# A nanobody against a Maribacter NTF2-family protein

The target is a nuclear transport factor 2 family protein from Maribacter. Its site combines a hydrophobic patch, formed mainly by helices and strands, with a rim of charged residues and loops.

Target sequence: MRRLFTTILLVSFLCSFSQTQEEAVKNTVDSFFESFHGRDAKGMQKWIHKDAVLRRTAPNENGIQALRVQNFDDLINGVASIPETTLFEEKLLSYTVQVDGPLAHVWTPYEFWMDNKLHHAGANSIQLFLEDGVWKIIYLVDSRTVEGATD

Starting nanobody: QVQLVESGGGPVEAGGSLRLSCAASGRSSGTVAMAWFRQAPGKEREFLSVLKYYAGSTSIADSVKGRFTMSRDPAKITVYLQMNGLKPEDTAVYYCAATDDILVWRWDRPEYYYDWGQGTQVTVSS

In silico complex, binder last:
Amino acid sequence: MRRLFTTILLVSFLCSFSQTQEEAVKNTVDSFFESFHGRDAKGMQKWIHKDAVLRRTAPNENGIQALRVQNFDDLINGVASIPETTLFEEKLLSYTVQVDGPLAHVWTPYEFWMDNKLHHAGANSIQLFLEDGVWKIIYLVDSRTVEGATD
Amino acid sequence: QVQLVESGGGPVEAGGSLRLSCAASGRSSGTVAMAWFRQAPGKEREFLSVLKYYAGSTSIADSVKGRFTMSRDPAKITVYLQMNGLKPEDTAVYYCAATDDILVWRWDRPEYYYDWGQGTQVTVSS
Repeated sequence: MRRLFTTILLVSFLCSFSQTQEEAVKNTVDSFFESFHGRDAKGMQKWIHKDAVLRRTAPNENGIQALRVQNFDDLINGVASIPETTLFEEKLLSYTVQVDGPLAHVWTPYEFWMDNKLHHAGANSIQLFLEDGVWKIIYLVDSRTVEGATD
Repeated sequence: QVQLVESGGGPVEAGGSLRLSCAASGRSSGTVAMAWFRQAPGKEREFLSVLKYYAGSTSIADSVKGRFTMSRDPAKITVYLQMNGLKPEDTAVYYCAATDDILVWRWDRPEYYYDWGQGTQVTVSS
């Protein structure tokens, strides 16, 4: 009986630890996008590692998918500069979270809306690192694979 | 994808004026801003002006402020560059560009514009 209780307690602790880290990772992603929607430059910076990488795959002028090189400072400043009269939202449709020690990955399909109209859609591939007890984004690649309708 | 066609270039005497037009065609529901650039021989493309559709605002580069004005046709997907007090150093190929990315900050950077016209030549004689 004592060995069975010890085994059950160890398994329960490990399950709780893993679920807690997955929740913490998801909370970093959600907190970043909450700050994004609020045009909050300092709030966004809080969740991004200083050396984080930003990339996008999107169509070029010929409609062929290409890699766009961007950076988080420009994204943050760009978001913060959007007038209050412009509505925008990145809707995260679902989350697939993987955690291994201080490394995490989040896959989240998204829709980007402007002024209550779908602008584009795709998916985010987000890598995170646990630094000093805080999950920080170290890499974000999104894709733009669906264009919004014009009418 | 959007196709951009510039027009209105040509020869002009110093002190003169020109109005450039950029007509957009195709499906461009994603376009959030349009800009004017120019490129003189042997130089990099220089930012002149940007019009942000979502903000209803324009910005003009300091080098041409007071002489150049950007505007749009509210009834059409067309933007204009009014150029007054032209100088020989304004001689360049003038380009229209468009972007579909509201999240850029460096509106003066050509790499953030993903659609480009073929350009129109402006030649200012003394």

Structures and outcomes here are computed rather than measured, with each effect resting on a model's assessment of the predicted interface. Numbering is sequential along each chain, not an antibody scheme. Residues belong to the binder unless marked as the target's. Each step modifies the current lead, initially the starting nanobody.

## CDR3 and its surroundings

Step 1. Is Y54E/R106I/D115F worth making?

Prediction: Not for binding; little difference is expected, and the lead stays. E54 loses a backbone hydrogen bond to target T86 and sits near the like-charged target D115. I106 gives up a salt bridge to target D74, while F115 removes a negative charge beside target E61. These effects may cancel.

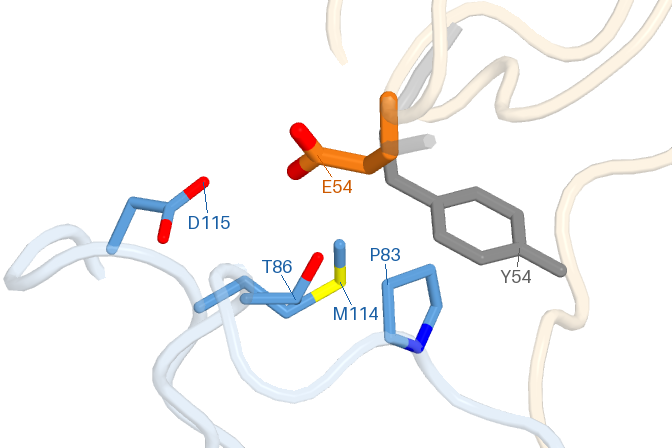
Y54E near target P83, T86 and D115, with the old side chain gray, the new one orange and target residues blue. In every panel, a dashed line is a polar contact in that particular model; some don't hold up in repeat predictions, and the text doesn't count them.

Step 2. Does L103F/W105Y gain or lose affinity?

Prediction: It gains modelled affinity and becomes the current lead. F103 keeps leucine's contacts with target F36, L75 and V79 and also reaches target I82, F88 and F112. Y105 stays against the helix but leaves target S81. Fuller hydrophobic packing may help, though neither change is tested alone.

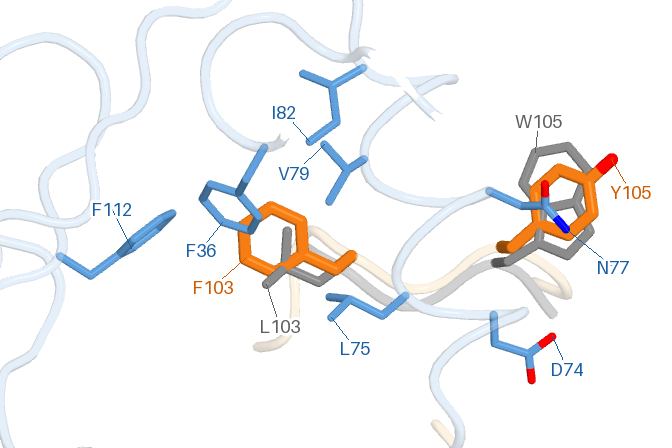
L103F/W105Y among target F36, D74, L75, I82 and F112.

Step 3. What is the expected outcome of A55V/Y114S/D115K?

Prediction: Probably much weaker binding. S114 trades packing against target R68 for a backbone hydrogen bond with target E61, which K115 also touches. V55 still meets target P83. These contacts do not explain so large a loss.

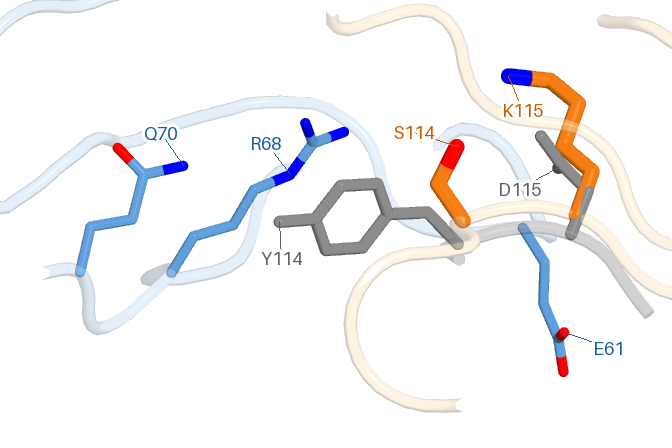
Y114S/D115K beside target E61, R68 and Q70.

Step 4. Would Y54V/I102L/Y105F pay off?

Prediction: Probably not; binding is predicted to fall sharply. V54 loses target P83 and the backbone hydrogen bond to target T86. F105, lacking the hydroxyl, leaves target D74. L102 adds target F88, though its different branching may fit the patch poorly.

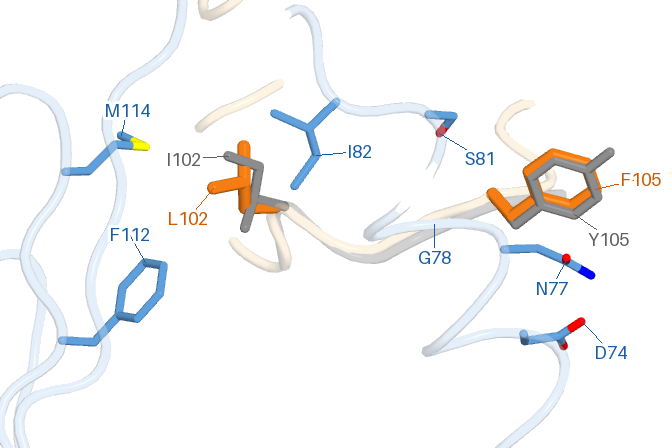
I102L/Y105F with target D74, N77, I82 and F112.

Step 5. Does affinity rise or fall with F103Y/Y114M/D115Y?

Prediction: Computed affinity falls steeply. Y103 exchanges target I82 and F88 for target R56, and D101 loses its hydrogen bond to target Q70. A hydroxyl may be costly in this oily patch, but M114, still against target R68, and Y115, against target E61, could contribute.

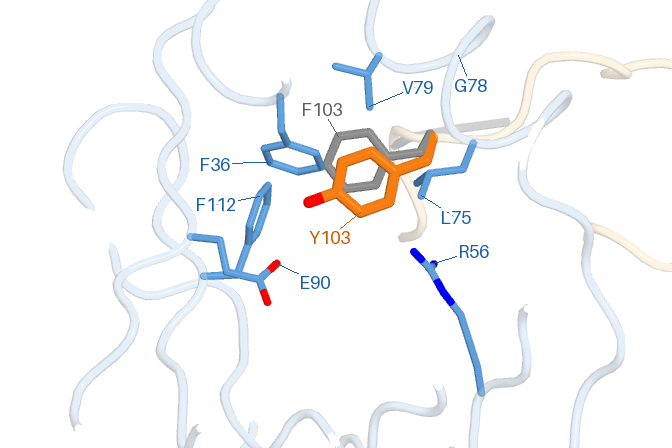
F103Y among target F36, R56, L75 and F112.

Step 6. What should we expect from G30N/Y105D?

Prediction: Probably diminished binding. N30 adds a hydrogen bond to target E147, and D105 one to target N77. However, D105 puts negative charge beside target D74, whose salt bridge with R106 disappears. Repulsion plausibly outweighs the new bonds.

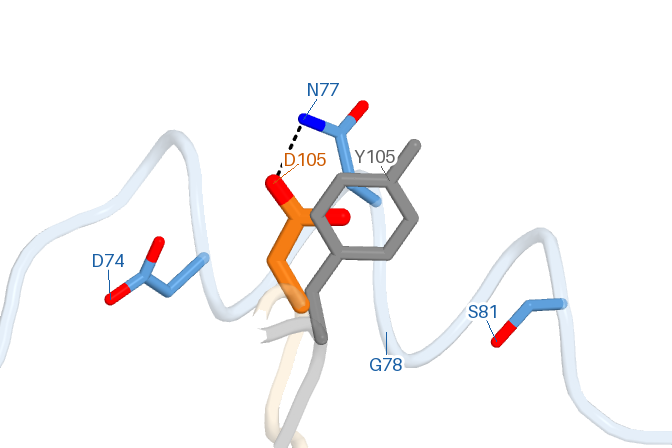
Y105D beside target D74, N77, G78 and S81.

## The rim: target loops and helix edge

Step 7. Is R27K/Y54L/R106Y worthwhile?

Prediction: Probably not; binding is expected to weaken. K27 forms a salt bridge with target E147 but approaches the positive target R144. L54 loses the backbone hydrogen bond to target T86. Although R45 now pairs with target E61, salt bridges to target D74 and R68 vanish, perhaps a poor exchange.

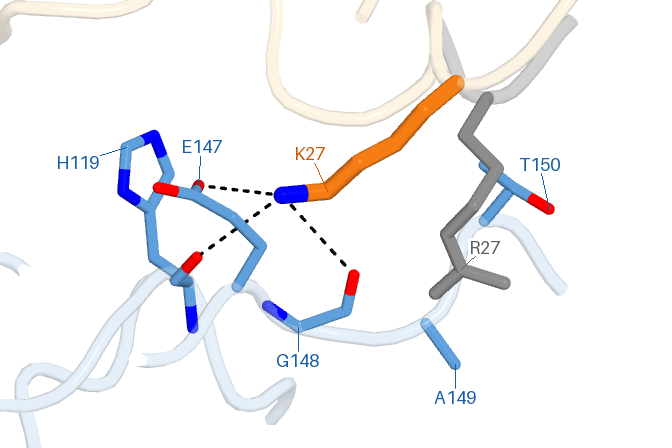
R27K near target H119, E147 and G148, with the old binder laid onto the new pose.

Step 8. Does S28T/Y54F/V104T gain or lose affinity?

Prediction: It gains predicted affinity, and all three changes carry forward. F54 retains target P83 and the backbone bond to target T86, and touches target I82. Shedding the hydroxyl may suit these nonpolar neighbours. T28 has no lasting contact and T104 only grazes target D74, but either could act indirectly.

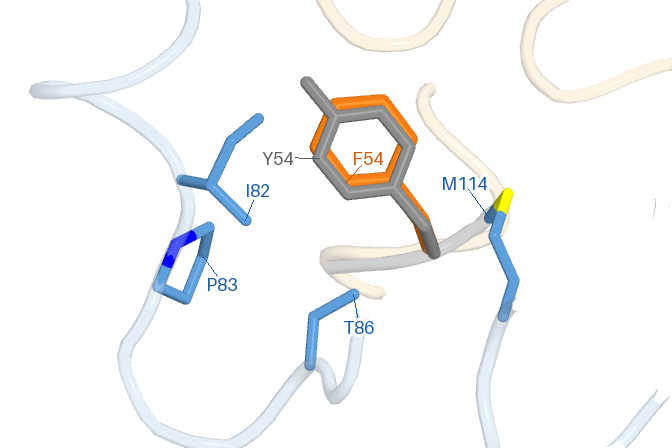
Y54F beside target I82, P83 and T86.

Step 9. How is T99S/R106H/Y112N expected to bind?

Prediction: Probably more strongly, making it the current lead. H106 replaces the salt bridge to target D74 with a hydrogen bond, while N112 loses tyrosine's bond to that residue. Position 99 has no stable contact before or after. The contacts leave this gain unexplained.

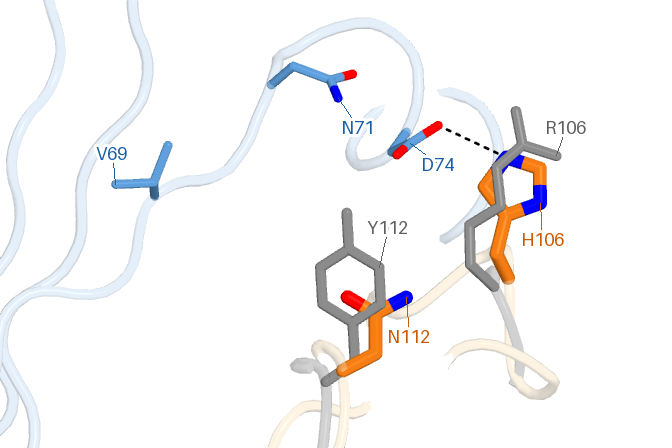
R106H/Y112N near target V69, N71 and D74.

Step 10. Is V32H/H106K worth making?

Prediction: Probably not; a large drop in binding is predicted. K106 restores a salt bridge to target D74. H32 hydrogen-bonds to target H119, but G30 loses its backbone bond there, and S29 its bond to target G148. The bulkier, polar histidine may unsettle CDR1.

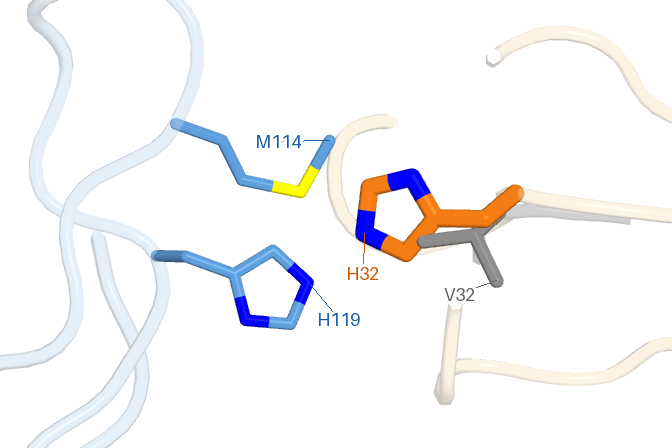
V32H beside target M114 and H119.

Step 11. Which way does affinity move with R27Q/F54V/R109Y?

Prediction: Modelled affinity falls. V54 touches target T86 and M114 but loses target P83 and the backbone hydrogen bond, suggesting that the ring helps seat CDR2. Q27 settles against target E147, and Y109 finds no lasting partner.

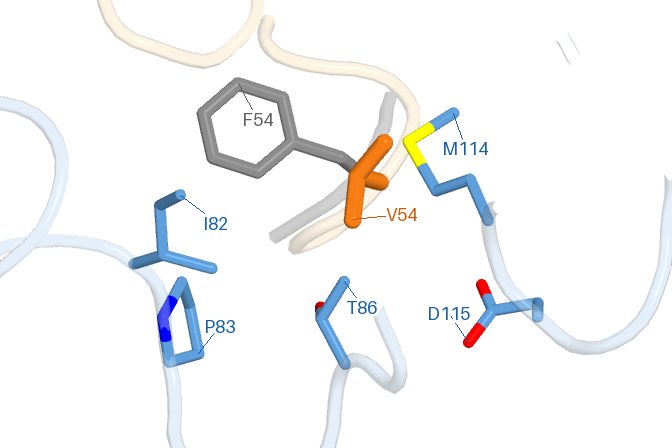
F54V near target P83, T86 and M114.

Step 12. What is the expected outcome of G26S/S29F/F54S?

Prediction: Probably weaker binding. F29 loses serine's hydrogen bond to the backbone of target G148. S54 bonds to target T86 and D115 but leaves target P83, and the polar gains may not repay these losses. S26, like glycine before it, has no stable contact.

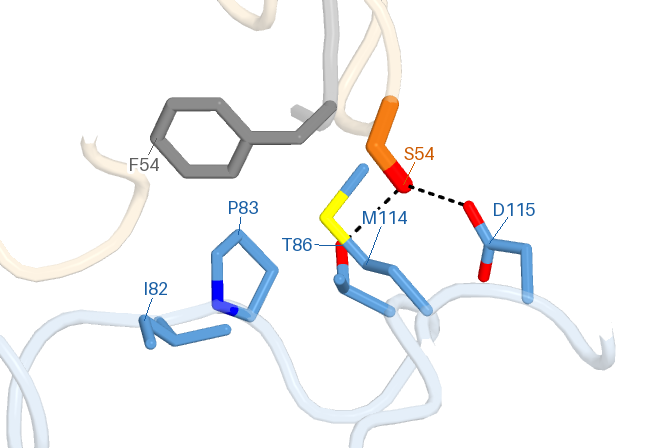
F54S near target P83, T86 and D115.

## The hydrophobic patch and its flanks

Step 13. Would G30I/A55M/F103T pay off?

Prediction: Not for binding, which is expected to stay similar, so the lead stands. T103 keeps target F36, L75 and V79 but no longer reaches target I82, F88 or F112. M55 remains on target P83. New packing by I30 against target H119 and E147 may compensate, or the ring may matter less than its contacts suggest.

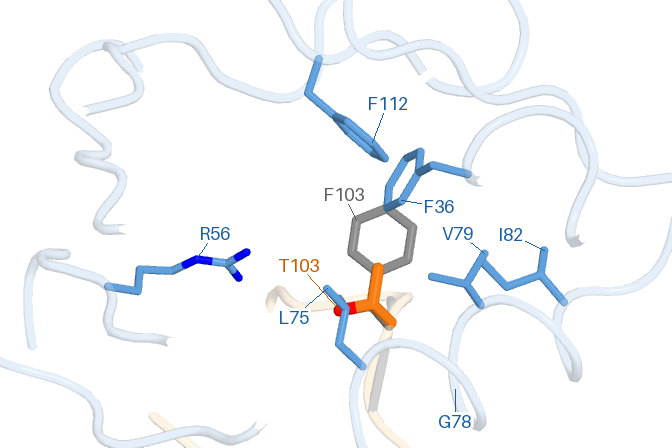
F103T among target F36, L75, V79 and F112.

Step 14. Does I102F/F103W/Y114W gain or lose affinity?

Prediction: It loses a great deal of computed affinity. F102 keeps isoleucine's partners and W114 stays on target R68. W103 leaves target V79, I82, F88 and F112 for target L54, R56 and D142, while Y105 loses target D74 and G78. Two enlarged neighbours may crowd the patch.

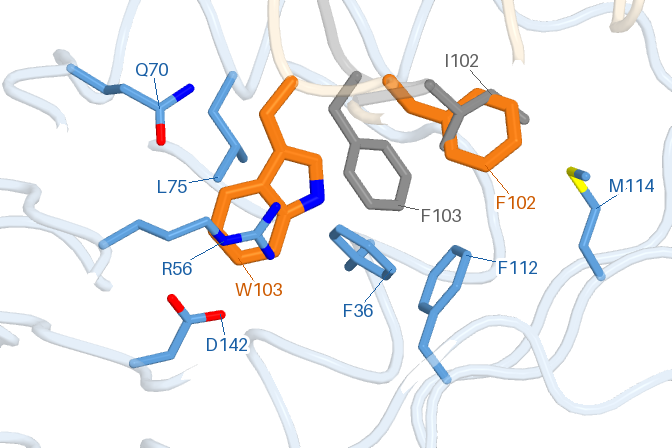
I102F/F103W among target F36, R56, F112 and D142.

Step 15. What should we expect from A55R/T104I/Y114H?

Prediction: Probably diminished binding. H114 adds hydrogen bonds to target R68 and E61, and I104 still only brushes target G78. R55 bonds to target S81 while touching target P83, which F54 loses. The long arginine may displace that ring.

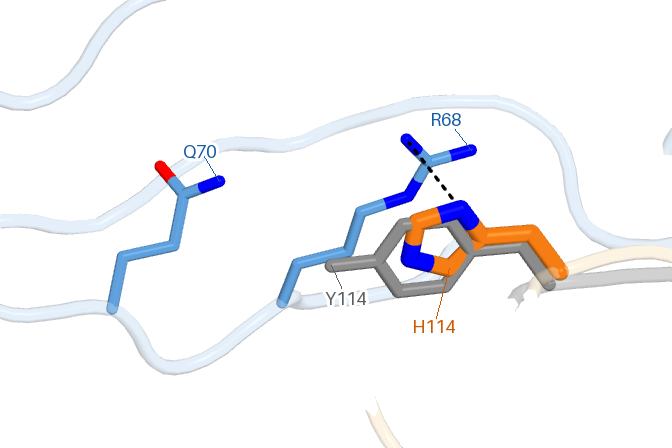
Y114H beside target R68 and Q70.

Step 16. Is S29R/I102V/Y114Q worthwhile?

Prediction: Not for binding; no clear shift is expected, and the lead stays. R29 trades a hydrogen bond for packing along target G148, A149 and T150. V102 retains target I82, F112 and M114, and Q114 retains target R68, which may explain the tolerance.

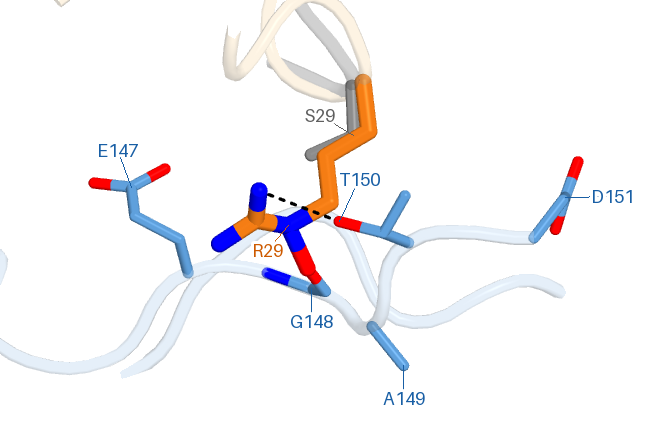
S29R along target G148, A149 and T150.

## What this target wants

The best design comes from step 9 and carries S28T/Y54F/T99S/L103F/V104T/W105Y/R106H/Y112N. It is predicted to bind far better than the start, with a confidently modelled interface.

Final sequence: QVQLVESGGGPVEAGGSLRLSCAASGRTSGTVAMAWFRQAPGKEREFLSVLKYFAGSTSIADSVKGRFTMSRDPAKITVYLQMNGLKPEDTAVYYCAASDDIFTYHWDRPENYYDWGQGTQVTVSS

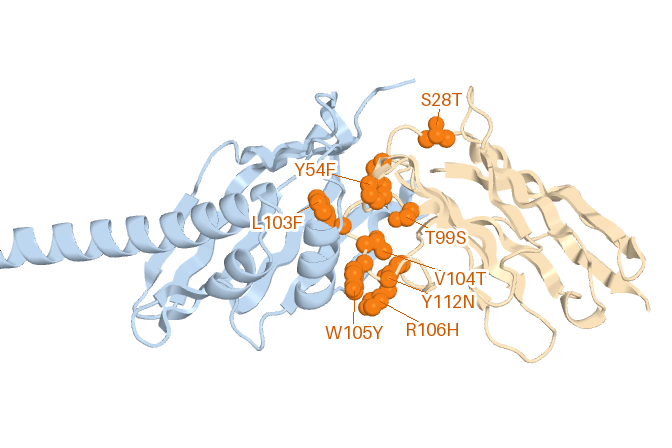
The final complex, with the target pale blue, the binder pale orange and changed side chains as orange spheres.

Because changes came in groups, preferences at single positions are inferences. On the hydrophobic patch, the predictions favor beta-branched isoleucine or valine at 102 and phenylalanine at 103, although T103 is tolerated in one combination. Near target D74 they favor Y105 and H106, with no salt bridge required. Against target P83 they favor F54; designs without a ring there fare worse, except the one carrying E54.

The favored design also keeps D100 paired with target R68 and R144, D101 bonded to target Q70, and a compact V32 beside target M114. Y114 rests on target R68, where glutamine also appears acceptable.

The predictions argue against tyrosine or tryptophan at 103, leucine or phenylalanine at 102, negative charge at 105 and histidine at 32. Extra hydrogen bonds or salt bridges around the rim are no guarantee of better predicted binding.